Nanobody substitutions at the interface with FliS

The target was the flagellar biosynthesis protein FliS, from unclassified Paracoccaceae.

Target sequence: MKNKFAALHYKKTEKIDVPSSDDAQSILIKCYDELLKSIKSFQDNIVPNTDNLRKKSNSFSKALTIIYTLQSSIDFEKDLNIAKNLFQIYEFTRMALINEFKSCHVEKSLLAASALQEIRDTWRQIS

Starting nanobody, numbered sequentially along the chain: EVQLVESGGGVVQPGGSLRLSCVASRIDISSLFMAWYRQTPGNQRDWLATITSKGKTFYADSVKGRFTVSRDNAKNTVYLQMNSLRPEDTALYYCRDEFEVYWGQGTLVTVSS

Here is the predicted structure of the unmutated complex.
């Protein structure tokens, strides 16, 4: 229900009958795919050793950068409740990654990934 | 007002079982990730379990295999089945929407011999 909002915002501004691969919704779905890939890579490399330390760090930094971009793109003017829900899910994801980076233990980032997948799937259905 | 009301707490001996309920009003939980947390005095709230809108479940290591989260969307209710209870499970238990920031009153579980 609340996960449909961002795609609805982009859809309201469309005047073209057939969306292109470069439309805002396509770009947003690609951001989610890259975020989920980065989270997965971070999780797979959670316990540091000499072979994977840079991969863990790079995946972590990439995920945080994508989260920042997504949070900065939220339109609080169109639907405040949807915007707040999105912000809370991105914030939950950010904090889960930070905590797990420190603890070297995957936990709530699995929940974050599930929520992000549901949002992405909702946007695909709207298109 | 959205309300989440926990119930089913009580006093139980070690090795016993309890089933907690969380009934929601003024919000449909069917699209929400619902979670259980617990808190002992002087400590932060510990995450225990989450059930997604699609029914997938996640557990903290400390309760995996002993606790089971479930949902009944028709009753707008989430459950926590707690088995093989230990004295360290004594706490105030809360349910919540995983992505909201508010907490209810909770339900007290006491495990003592």

All structures were modelled, and any gain or loss of binding was computed rather than measured.

Trial 1. F33H+T52R made predicted affinity much lower than for the starting design. The binder's F33, in CDR1, had rested against target S114, A115 and E118, while T52, in CDR2, only grazed S114 and E118. The variant could not be placed reliably. A more polar ring and a long, charged arginine may have suited this spot poorly, but their effects were not separable.

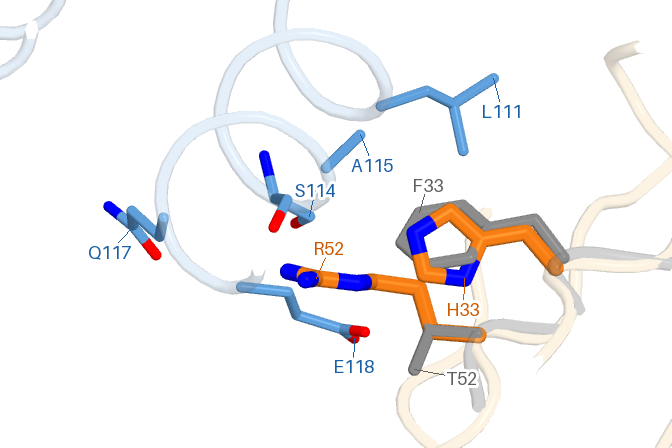
F33H+T52R overlaid on the earlier pose near target S114, A115 and E118, with old side chains gray, new ones orange and target residues blue. Only one of the repeated predictions is pictured each time, with dashes for its possible hydrogen bonds; the text follows the consensus of the predictions, so the two can differ.

Trial 2. With I27V+S53L, predicted binding was greatly reduced. Binder position 27 made no lasting contact in either form. In CDR2, S53 had hydrogen-bonded to target E118, and leucine did so through its backbone. Binder T52 gained a hydrogen bond to E118, and K54 a salt bridge to target D121. These contacts did not explain the loss, though a greasy side chain beside a carboxylate may have contributed.

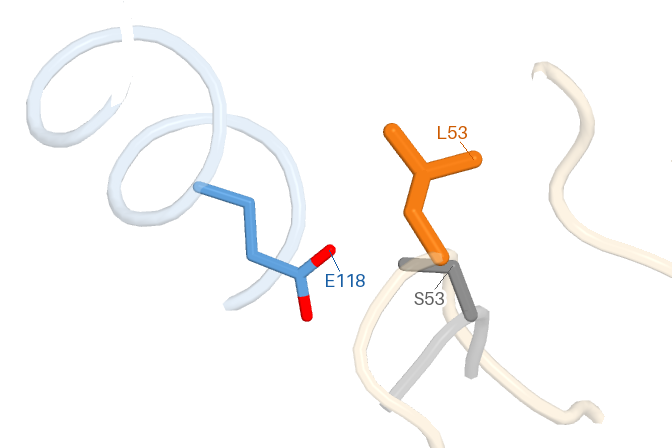
S53L beside target E118.

Trial 3. F58L+E98I gave a far lower predicted affinity. The binder's F58, in CDR2, had covered target L110, L111 and S114, and E98, in CDR3, had leaned on F92 and L111. No dependable pose emerged, so the new contacts were unknown. Either the lost aromatic ring or the lost polar group could have been responsible.

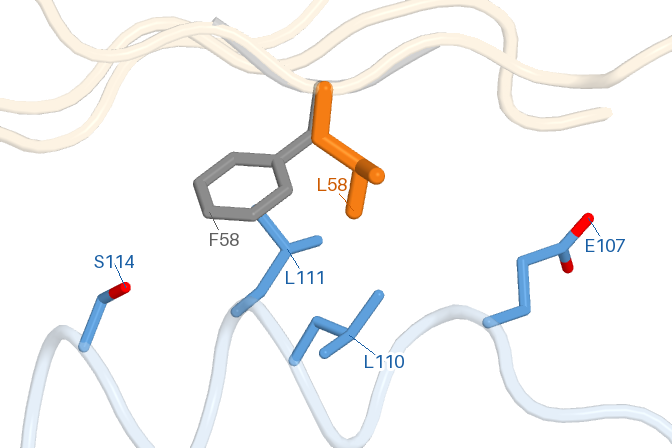
F58L superimposed on the earlier pose, with target E107, L110, L111 and S114.

Trial 4. Predicted binding was sharply reduced by T50D+T52Y. In the binder's CDR2, T50 had sat against target L111, with T52 at the fringe of the contact. The variant's position was uncertain. Burying an aspartate against leucine would be costly, and tyrosine might have crowded the interface, but neither was tested alone.

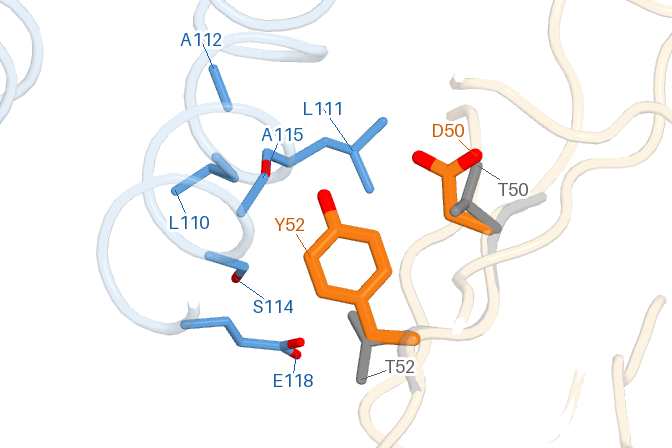
T50D+T52Y laid onto the earlier pose near target L111, S114 and E118.

Trial 5. F58I alone left predicted affinity much lower. The binder's isoleucine still met target L110 and L111 but no longer reached S114. Since both side chains are hydrophobic, the result suggested that the breadth and flatness of the phenyl ring mattered here.

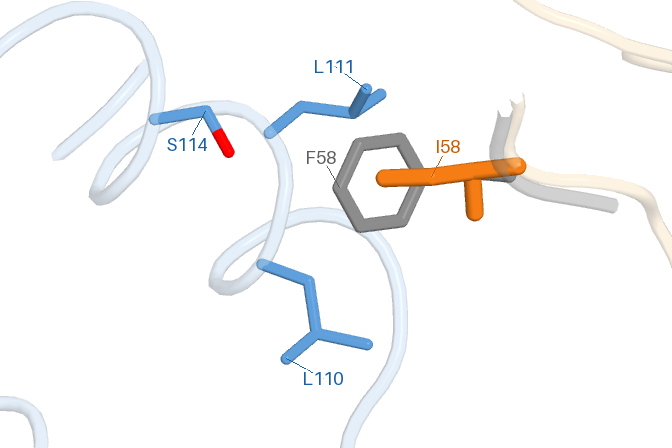
F58I with target L110, L111 and S114.

Trial 6. For T52I+E98M+F99S, predicted binding was strongly reduced. The binder's F99, in CDR3, had nestled against target I89, F92 and A115, next to where E98 met F92 and L111. The modelling found no convincing arrangement for the variant. A small, polar serine would probably leave that hydrophobic patch uncovered, although the other substitutions may have shared the blame.

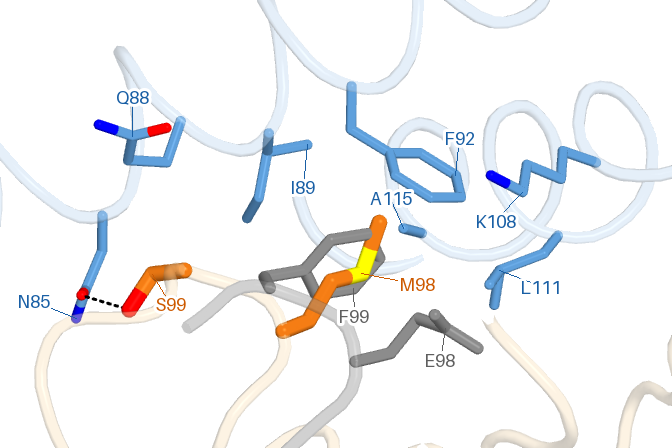
E98M+F99S near target I89, F92, L111 and A115.

Trial 7. E98L resulted in a far lower predicted affinity. Leucine touched target F92 and L111 just as glutamate had, while the hydrogen bond from binder framework residue Y37 to target K108 disappeared. Despite its hydrophobic neighbours, position 98 appeared to prefer a polar tip or an unbranched stem. The starting design remained the current lead.

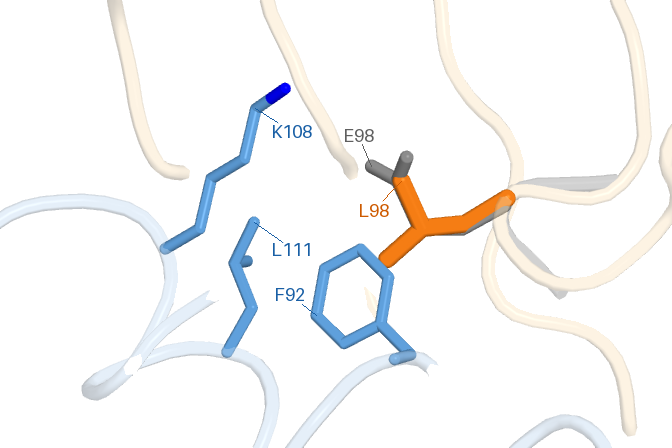
E98L with target F92, K108 and L111.

Trial 8. With K54R+T57L+E100G, predicted affinity was higher. In CDR2, binder K54 had simply lain against target E118; arginine kept that contact and formed salt bridges with E118 and D121. Its broad guanidinium group plausibly suited this acidic pair, but the gain could not be assigned to it alone, even though positions 57 and 100 stayed off the target. The variant also lost the Y37 bond to target K108, which was thus apparently dispensable, and brought binder D61 near the similarly charged target E107. It became the current lead, carrying all three substitutions forward.

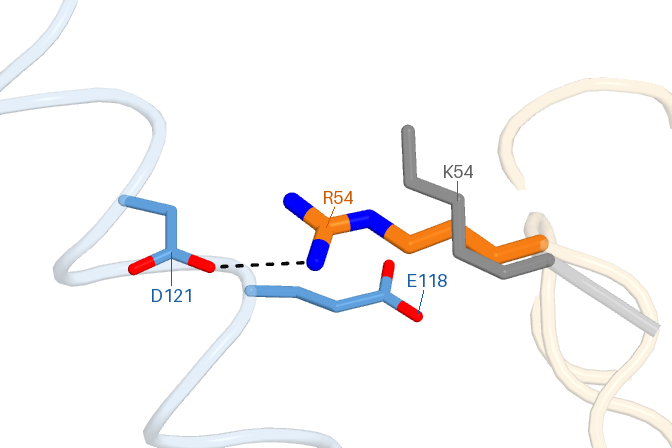
K54R with target E118 and D121.

Trial 9. R54S+F99M reduced predicted binding relative to the current lead. The binder's serine hydrogen-bonded to target E118 but gave up the salt bridges. Methionine retained target F92 and A115 and picked up L111, while losing Q88 and I89, which F99 had touched in the current lead. Binder F58 also slipped off S114. Y37 regained its bond to target K108, E98 paired with that lysine, and the close approach of D61 to E107 disappeared, yet these changes evidently did not compensate.

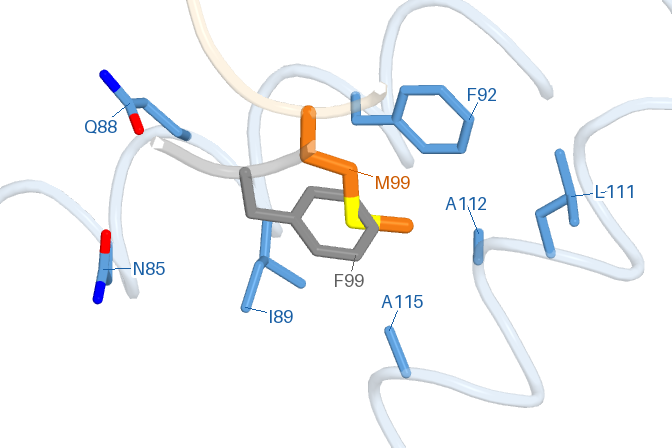
F99M among target Q88, I89, F92, L111 and A115.

Trial 10. Predicted binding was improved by E98Q. The binder's glutamine stayed on target L111 but let go of F92, and framework residue W47 gained contact with L111. Glutamine keeps the shape and polarity of glutamate without its charge, so it was probably easier to bury here. Together with the leucine result, this pointed to a neutral, polar side chain at 98. The substitution was kept in the current lead.

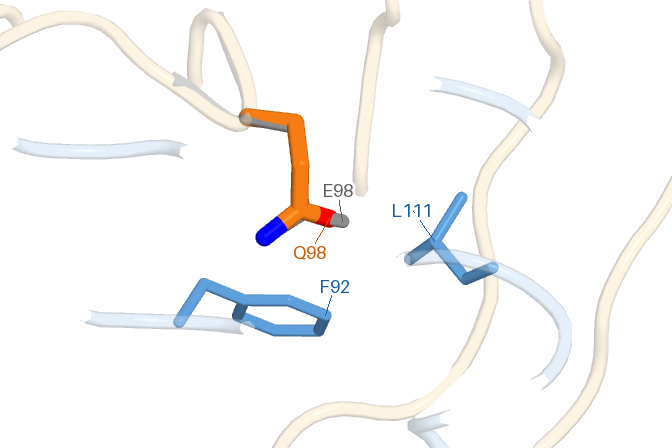
E98Q beside target F92 and L111.

Trial 11. T52S+K56R+F99W produced a much lower predicted affinity. The CDR2 substitutions altered only glancing contacts: binder S52 brushed target E118, and R56 skimmed S114 and Q117. Tryptophan at 99 retained I89, F92 and A115 and added L111, but lost Q88 and the backbone hydrogen bond to target N85 that F99 made in the current lead. The larger ring may have displaced the loop, though it was not tested alone.

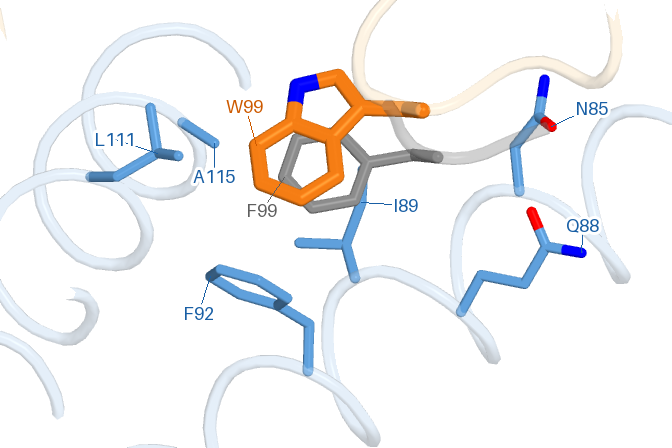
F99W with target N85, Q88, I89, F92, L111 and A115.

Trial 12. Predicted binding was heavily reduced with F33V+F58Y+F99L. In the current lead, binder F33 lay on target L111, A115 and E118, with F58 and F99 covering adjoining hydrophobic surface. The variant had no trustworthy pose. Shrinking two of these rings to aliphatic groups and adding a hydroxyl to the third probably spoiled the fit, in unknown proportions.

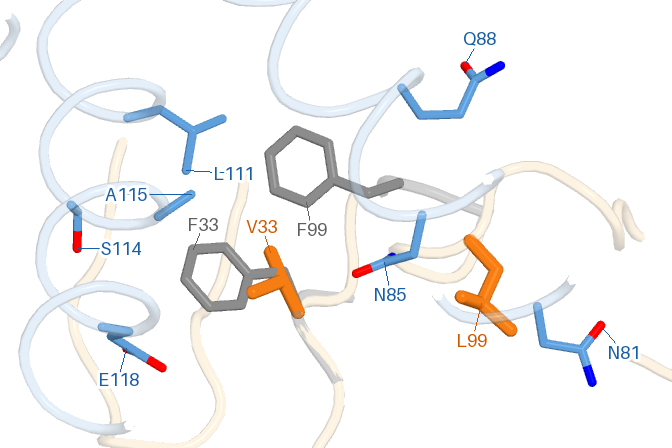
F33V+F99L overlaid on the earlier pose near target N85, Q88, L111, A115 and E118.

Trial 13. After S53V+F99V, predicted affinity was far lower. Valine has no hydroxyl to offer target E118 from binder position 53, and at 99 it was probably too short to span the surface from Q88 to A115. These remained inferences, since the complex could not be modelled with any certainty.

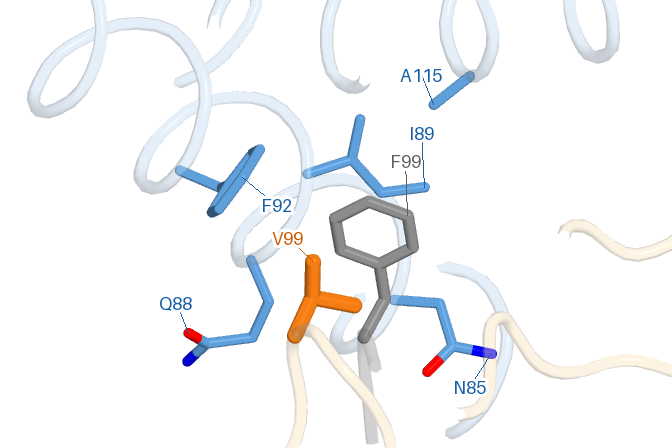
F99V near target N85, Q88, I89, F92 and A115.

Trial 14. S53T+V101P gave a higher predicted affinity. The binder's threonine preserved the hydrogen bond to target E118, and position 101, in CDR3, made no persistent contact before or after. The contacts therefore did not account for the gain, although either residue might have stiffened its loop. Both substitutions passed into the current lead.

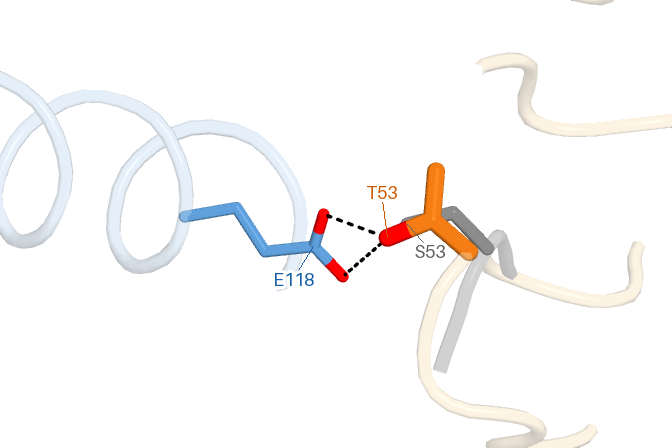
S53T beside target E118.

Trial 15. With T53N+R54F+F99R, predicted binding was drastically reduced. Binder T53 and R54 had held target E118, with R54 also reaching D121, and F99 had covered the patch around I89 and F92. The variant's placement was unresolved. Removing a positive charge from the acidic site while introducing one at the hydrophobic site probably mismatched both.

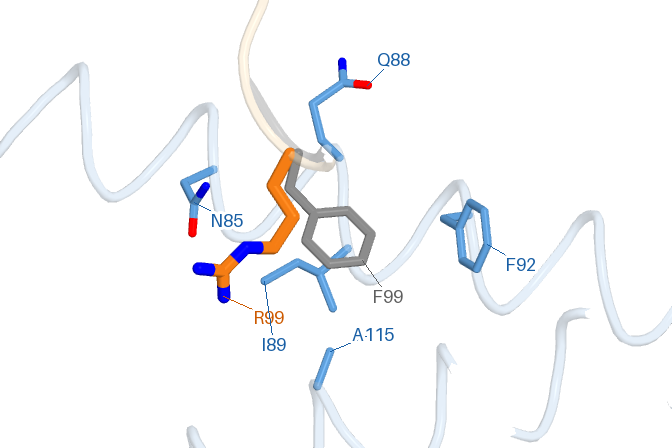
F99R superimposed on the earlier pose, with target N85, Q88, I89, F92 and A115.

Trial 16. F33L+F58W+F99L made predicted affinity much lower. The same three binder phenylalanines were replaced as in trial 12, and again no reliable pose was found. Leucines at 33 and 99 would cover less of the surface around target A115, and tryptophan might not fit against L110 and L111, but the individual effects were unknown.

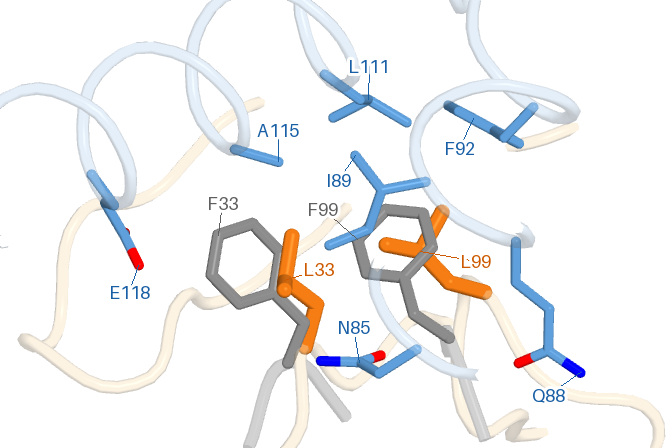
F33L+F99L near target I89, F92, L111, A115 and E118.

The best design came from trial 14 and carried S53T+K54R+T57L+E98Q+E100G+V101P. Its predicted affinity was much higher than the starting design's, and its interface was modelled with confidence.

Final sequence: EVQLVESGGGVVQPGGSLRLSCVASRIDISSLFMAWYRQTPGNQRDWLATITTRGKLFYADSVKGRFTVSRDNAKNTVYLQMNSLRPEDTALYYCRDQFGPYWGQGTLVTVSS

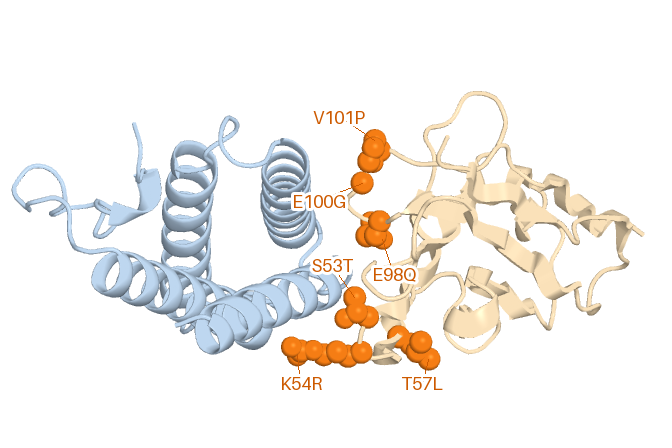
The final complex, with the target pale blue, the binder pale orange and side chains that differ from the start as orange spheres.

Against this target, the predictions favor a binder that covers the helical surface formed by I89, F92, L110, L111 and A115 with phenylalanines at 33, 58 and 99. Every variant that replaced one fared worse, though only position 58 was tested alone. Binder W47, T50 and a neutral, polar Q98 complete the packing around target L111, and framework D61 hydrogen-bonds to target H105. At the acidic edge, the predictions favor a small hydroxyl side chain at 53 for target E118 and arginine at 54 for E118 and D121, with the caveat that T53 and R54 each arrived alongside other substitutions. They argue against isoleucine at 58 and leucine at 98 and, less directly, against resizing the other rings, putting aliphatic side chains at 53, crowding position 52 or burying charge against the hydrophobic surface.